User: How can a nanobody grip a helical surface where greasy side chains lie among charged ones? It has to cover the former without stranding the latter away from water. The target is a DUF86 domain-containing protein from Aquificota.

Target sequence: MTNSLLFLEDMLFRTLSKEIEERHREVLALYSHDLEITNIANSIKRLCDHIFEIYKGIPDPSRKLDENLYSTLYYLLKDMSITLYDLTIAEGEQLYYVISSAYQKLNGAANLLERLML

Starting nanobody: QVQLQESGGGLVQPGGSLRLSCAASGFTISGLAMYWVRQAPEKGLEWVSTIIGPGDRTYYKDSVKGRFTVSRDNAKNTLYLQMNSLKPEDAAQYYCATEKSPSSPRLYRGQGTQVTVSS

Modelled complex:
């Protein structure tokens, strides 16, 4: 109640969490028979779940996050959400592009989180 | 430079309708998450609605679902909230807000517009 900025930031992450969950289900429904695409979607979901755990402070509640870290975590989640959306709308050769981009984005996010020791 | 300007508030009777607008300048709203939040006297901020890109998926607080519709016109760089079947409990100062961007790492909100529902 006393921290309106915290309210708005929490809403931002909650909204993005819900969007990622819905996109993940949509990808699995569209590509239920495609192991490569479902593995990508599941990897995105696992990465996003990890980032939400960091945001919530559940794994290490004594750890303080600075404003740049919050922005980085949000941008990673947004990038993953966009990737899931792209998988739902891509057709033909665009789908190969989106798959390739997804691998690069997953690898980049994992490397960034490792460098930040998260 | 970066600005959100809400408008369209006013006094209505219960059951009436209003359309709120939120004009953005200094940045492009396309693809961003945008929110309507409200604050009644002596209450905290309350989330009302979200539109999030890409695809402009919408989300609503349960008490307004079916009565309120959030939308945006990317060409006009403007967010809207259509409010129908207004109730006294909807009376509040309404604010639009946007997600962080590379040029604006913090959430930004406008000055708000007042909605009053007289019973």
């Amino acid at each position: 109640m006393t921290n309106s900025l915290l309210f708005l930031e929490d809403m931002l992450f909650r909204t993005l969490s819900k969007e990622i969950e819905e996109r993940h289900r949509e990808v699995l429904a569209l590509y239920s028979h495609d192991l490569e695409i479902t593995n990508i979607a599941n990897s995105i979901k696992r990465l996003c779940d990890h980032i939400f755990e960091i945001y919530k402070g559940i794994p290490d509640p004594s750890r303080k996050l600075d404003e740049n870290l919050y922005s980085t975590l949000y941008y990673l989640l947004k990038d993953m959400s966009i990737t899931l959306y792209d998988l739902t709308i891509a057709e033909g050769e665009q789908l190969y592009y989106v798959i390739s981009s997804a691998y690069q984005k997953l690898n980049g996010a994992a490397n960034l989180l490792e460098r930040l020791m998260l | 430079q970066v600005q959100l300007q809400e408008s369209g508030g006013g006094l209505v009777q219960p059951g009436g309708s209003l359309r709120l607008s939120c004009a953005a300048s200094g940045f492009t709203i396309s693809g961003l998450a945008m929110y309507w939040v409200r604050q009644a006297p002596e209450k905290g901020l309350e989330w009302v609605s979200t539109i999030i890109g890409p695809g402009d998926r919408t989300y609503y607080k349960d008490s307004v679902k079916g009565r309120f519709t959030v939308s945006r016109d990317n060409a006009k760089n403007t967010l809207y909230l259509q409010m129908n079947s207004l109730k006294p409990e909807d009376a509040a100062q309404y604010y639009c807000a946007t997600e962080k961007s590379p040029s604006s790492p913090r959430l930004y909100r406008g000055q708000g517009t007042q909605v009053t529902v007289s019973s």

Reply: At the start, binder Y35, V37, L45, W47 and L107 cover the target's hydrophobic F7, L8, M11 and L12. In CDR2, R57 pairs with target E19, E22 and E26, while in CDR3, E99 pairs with target K78. Numbering is sequential along each chain, not by an antibody scheme. All structures and shifts in binding here come from computation, not measurement. Each variant is compared with its parent, the best design so far.

User: What do A33W, I52H and R106V do together?

Reply: This variant is less likely to bind, by the model. In the parent, A33 grazes target L12 and K78, I52 rests on target T15, L16 and E19, and R106 pairs with target E67. The variant has no reliable placement, so contacts cannot show which change hurts. The parent stays.

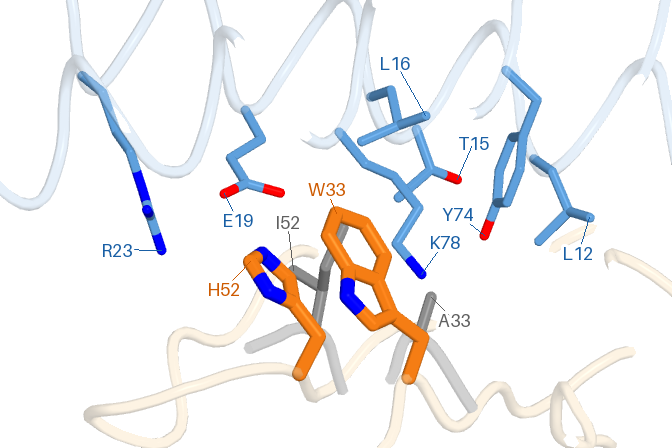
A33W and I52H near target L12, T15, E19 and K78, with old side chains gray, new ones orange and target residues blue. Only one of the repeated predictions is pictured each time, with dashes for its possible hydrogen bonds; some don't hold up in repeat predictions, and the text doesn't count them.

User: What about G53Y, P105Y and R106S?

Reply: These changes are expected to enhance affinity, and all three carry forward. Where P105 only brushes target S71, Y105 lies against target E9, F13, Y70 and Y74. Position 53 gives up a backbone hydrogen bond to target K78, though binder P102 gains one, and position 106 loses its salt bridge to target E67. The new aromatic packing plausibly outweighs the losses, but no change is isolated.

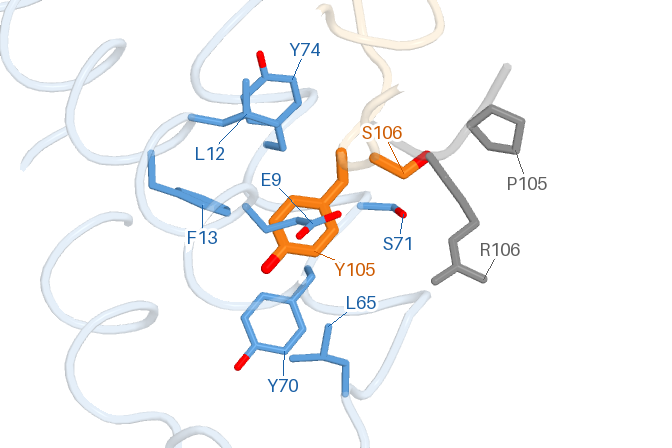
P105Y and R106S near target E9, F13, Y70 and Y74, with the old binder laid onto the new pose.

User: And R57S?

Reply: The variant is predicted to bind more weakly and is set aside. Arginine lies along target E19 and E22 and forms salt bridges with E19 and E26. Short, neutral serine offers only a hydrogen bond to target E22, and the binder shifts. This acidic patch seems to favor a long, positive side chain.

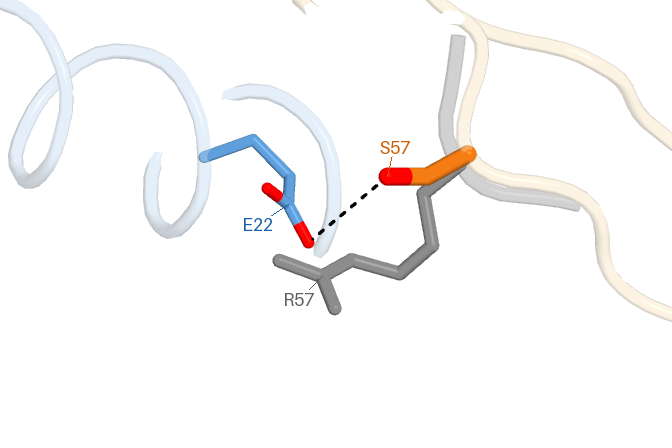
R57S beside target E22.

User: How does R57K fare?

Reply: It is expected to reduce affinity, so R57 stays. Lysine keeps the charge but pairs with target E22 instead of E19 and E26, and binder Y59 loses a hydrogen bond to target E19. Charge alone appears insufficient: arginine's broad guanidinium group may span these carboxylates better.

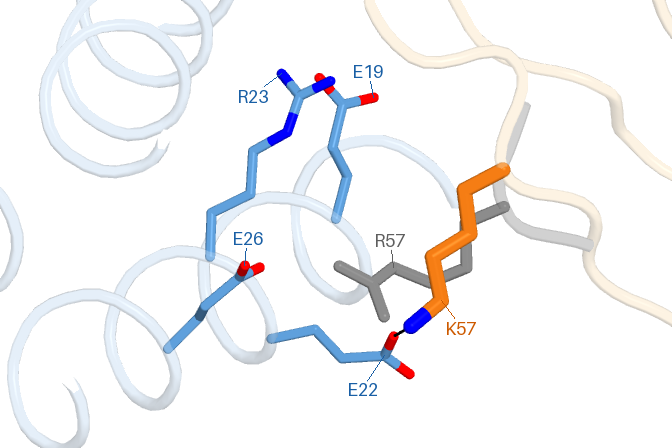
R57K among target E19, E22, R23 and E26.

User: What happens with P54D, G55V and E99F?

Reply: By the model, binding becomes far less likely, and none is kept. The parent's P54 sits against target R23 and Y85, with G55 skimming that tyrosine. Binder E99 hydrogen-bonds to target Y74 and pairs with target K78, neither of which phenylalanine's side chain can do. That may contribute, but there is no dependable pose for assigning blame.

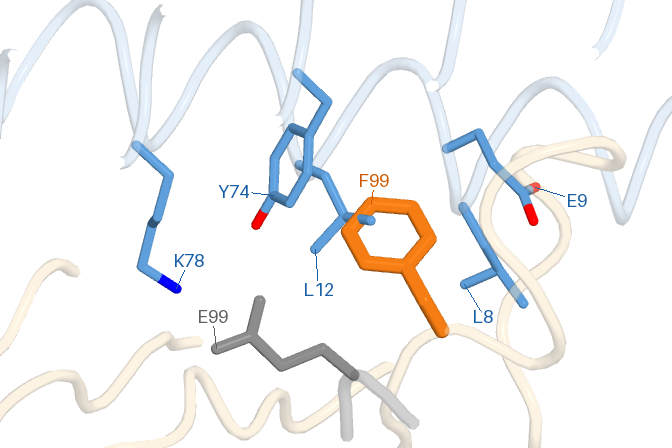
E99F near target L12, Y74 and K78, with the variant laid onto the parent's pose.

User: What does I52L do?

Reply: Weaker binding is predicted, and I52 remains. Isoleucine touches target E19, whereas leucine touches both T15 and E19, and binder P54 loses its packing against target R23. Moving the side chain's branch may disturb the loop's fit, though the contacts give no clear explanation.

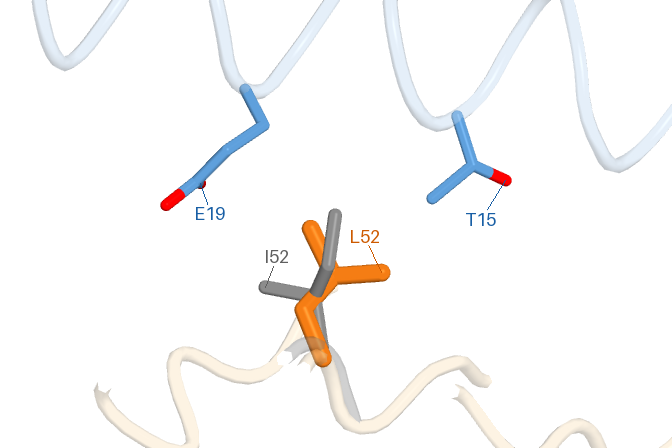
I52L beside target T15 and E19.

User: And P54Y?

Reply: This change is expected to reduce affinity and is dropped. Proline nestles against target R23 and Y85, with a backbone hydrogen bond to R23. Tyrosine reaches target I82 and Y85 but loses both interactions with R23. Proline's compact, rigid ring probably suits this part of CDR2 better.

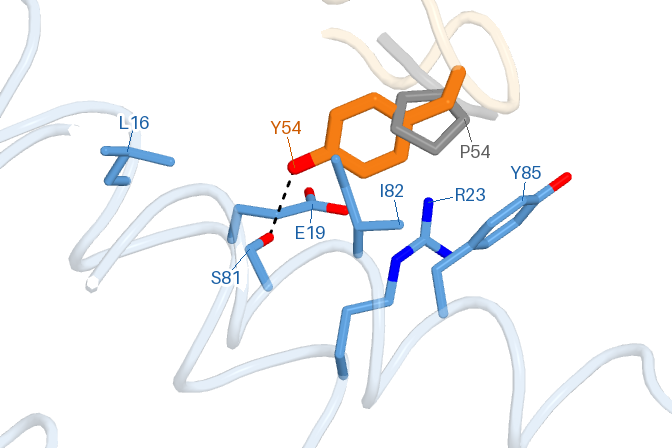
P54Y near target R23, I82 and Y85.

User: What about P54Y with G55N and Y105P?

Reply: The combination is far less likely to bind, by the model, so the parent stands. No trustworthy pose emerges. Besides replacing P54, it removes the ring that covers target F13, Y70 and Y74, and a flexible glycine near target Y85. The drop exceeds that of P54Y alone, but the other two changes cannot be separated.

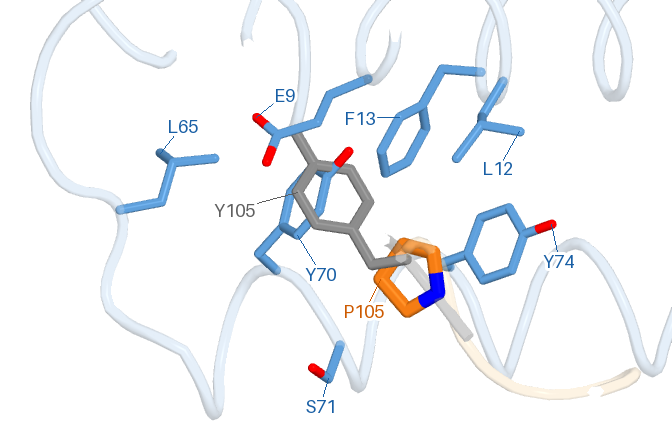
Y105P near target E9, F13, Y70 and Y74.

User: How does L107V fare?

Reply: It is predicted to bind more tightly and becomes the parent. Valine keeps leucine's contacts with target L8 and L12 and adds E9. Binder E99 now meets target L12, and binder R109 meets target L8, although binder Y35 and V37 lose some packing. The shorter side chain may let CDR3 settle closer to the helix.

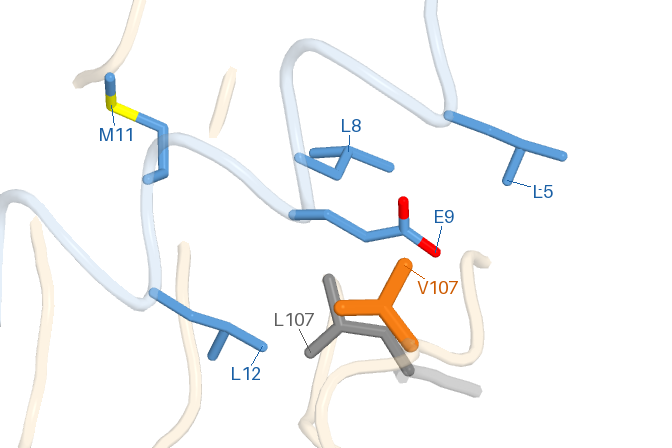
L107V beside target L8, E9 and L12.

User: What does E99M do?

Reply: A large loss of affinity is expected, so E99 stays. Methionine lies against target L12, Y74 and Y75 but forfeits glutamate's hydrogen bond to Y74 and salt bridge to K78. The binder shifts, and its R57 and Y59 lose polar contacts with target E19. Glutamate therefore seems to hold the interface in register in a way that greasy contact cannot.

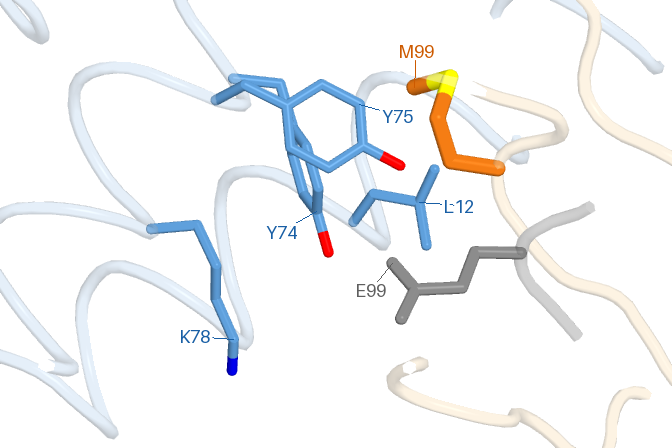
E99M among target L12, Y74, Y75 and K78.

User: And Y105F?

Reply: Predicted binding is about the same, and the parent keeps Y105. Phenylalanine retains the contacts with target E9, F13, Y70 and Y74, adds L12 and S71, and makes a backbone hydrogen bond to S71. The ring appears to matter more than the hydroxyl.

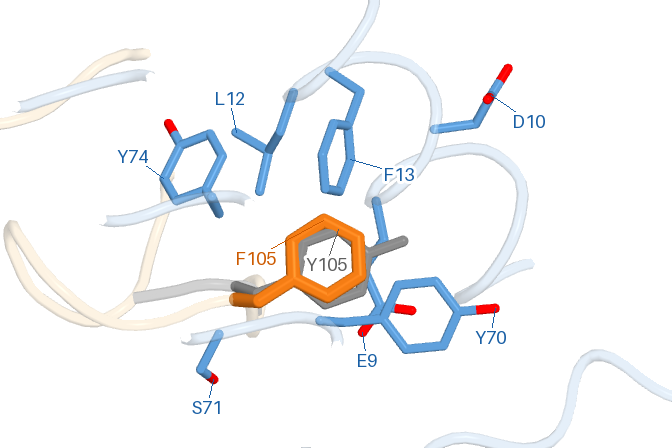
Y105F near target F13, Y70, S71 and Y74.

User: What about V107F?

Reply: The model rates it less likely to bind, leaving V107 in place. Phenylalanine keeps target L8 and L12 but trades E9 for L5. Meanwhile binder V37 loses target L8, and binder E99 loses target L12. Since valine also outranks leucine, bulk here may hold neighboring residues off the helix.

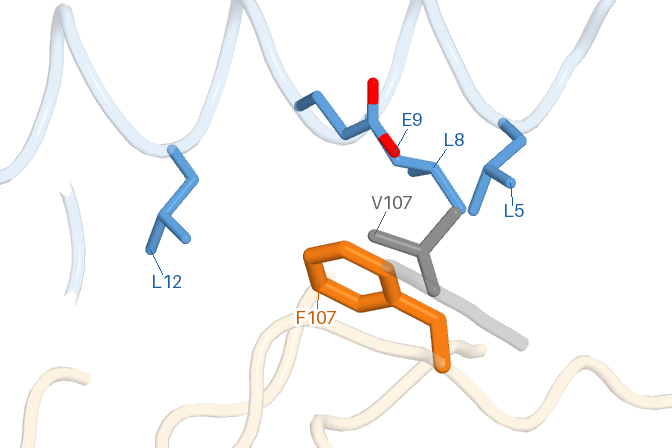
V107F beside target L5, L8, E9 and L12.

User: What happens with P54Y, P102S and V107F?

Reply: Much weaker binding is predicted, and none carries forward. S102 loses proline's backbone hydrogen bond to target K78 and only grazes target Y75. Y54 adds target I82 and F107 adds target L5, but binder V37 and R109 come away from target L8. P54Y and V107F are each unfavorable alone, so their costs may add up; the share due to P102S is unknown.

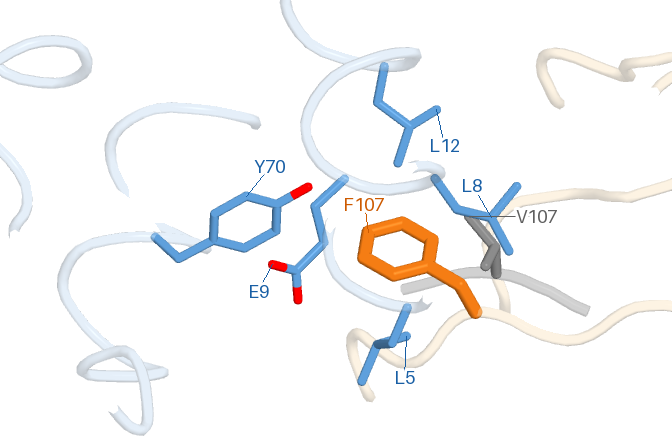
V107F near target L5, L8, E9, L12 and Y70.

User: How do Y35N, A97L and S104R fare?

Reply: They make binding far less likely, by the model, and are discarded. The parent's Y35 covers target M11 and L12, while its A97 and S104 make only glancing contact, with target L8 and with L12 and Y74 respectively. Removing a ring while enlarging two small residues could create both a gap and crowding, but no reliable pose supports that guess.

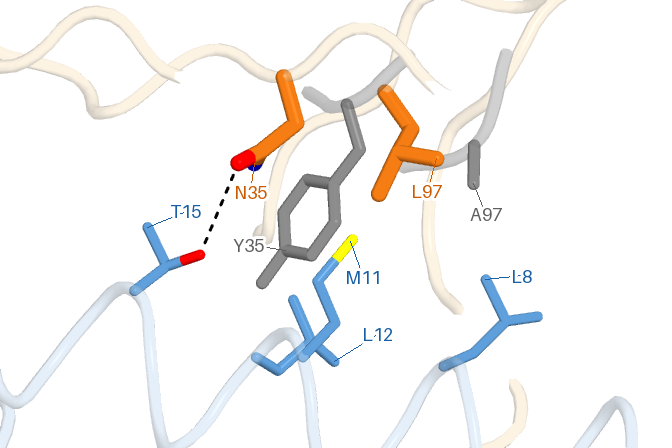
Y35N and A97L near target L8, M11, L12 and T15.

User: And S103Y?

Reply: This change is expected to enhance affinity, and the variant becomes the parent. Serine hardly reaches target Y74 and Y75, whereas tyrosine spreads over target Y75, K78, D79 and I82. Binder Y105 also gains contact with target S71. A broad ring with a polar tip plausibly suits this mixed greasy and charged surface.

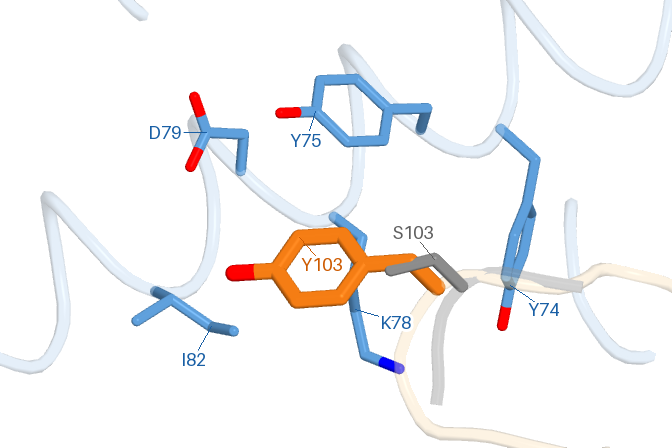
S103Y beside target Y75, K78, D79 and I82.

User: What about I29L, I52F and P54Y?

Reply: The variant is predicted to bind much more weakly and is not kept. Position 29 makes no lasting target contact either way. F52 adds target L16, and Y54 trades packing against target R23 for E19, I82 and a hydrogen bond to S81. Binder Y35 loses target M11, and binder Y59 loses target T15. The larger rings may disturb nearby packing, though the contacts do not account for so large a drop.

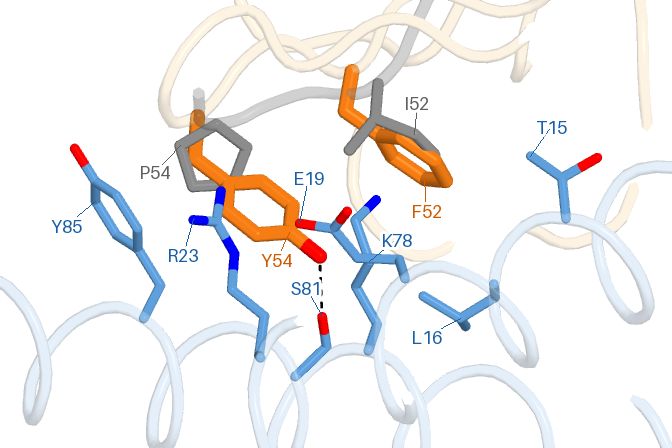
P54Y and I52F near target L16, E19, R23, S81 and Y85.

User: What does Y53Q do?

Reply: Expected affinity is essentially unchanged, so Y53 stays. Both side chains merely skim target R23 and K78, which suggests that neither contributes much directly.

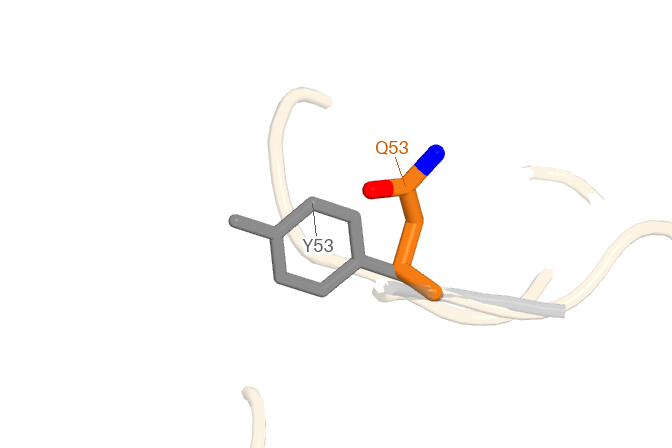
Y53Q, with no target residue close enough to be drawn.

User: Which design ranks best overall?

Reply: The one carrying G53Y, S103Y, P105Y, R106S and L107V. It is predicted to bind far more tightly than the start, with a confidently modelled interface.

Its sequence: QVQLQESGGGLVQPGGSLRLSCAASGFTISGLAMYWVRQAPEKGLEWVSTIIYPGDRTYYKDSVKGRFTVSRDNAKNTLYLQMNSLKPEDAAQYYCATEKSPYSYSVYRGQGTQVTVSS

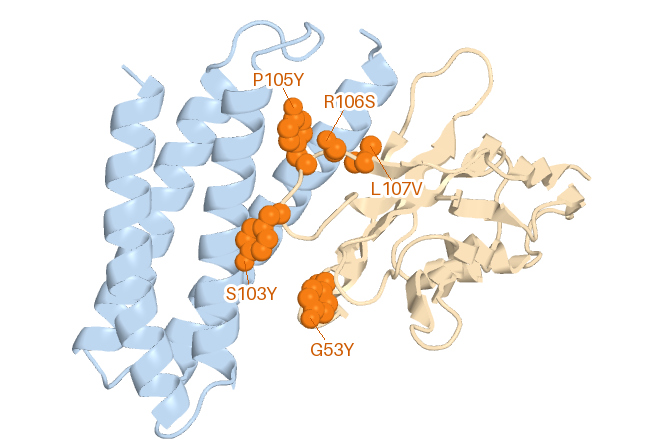
The whole final complex, with the target pale blue, the binder pale orange and side chains that differ from the start as orange spheres.

User: What does this target want from a binder?

Reply: The predictions favor a hydrophobic face held by specific charge pairs. Binder Y35, V37, L45 and W47 cover the target's F7, L8, M11 and L12, with compact valine preferred alongside at 107. Arginine at 57 serves target E19 and E26, supported by binder Y59, and glutamate at 99 serves target Y74 and K78.

They also favor aromatic rings in CDR3: tyrosine at 103 against target Y75 and I82, and tyrosine or phenylalanine at 105 against target F13, Y70 and Y74. In CDR2 they prefer isoleucine at 52 and proline at 54, while 53 accepts tyrosine or glutamine. They argue against serine or lysine at 57, a hydrophobic residue at 99, and added bulk at 54 or 107, even where it reaches new target residues.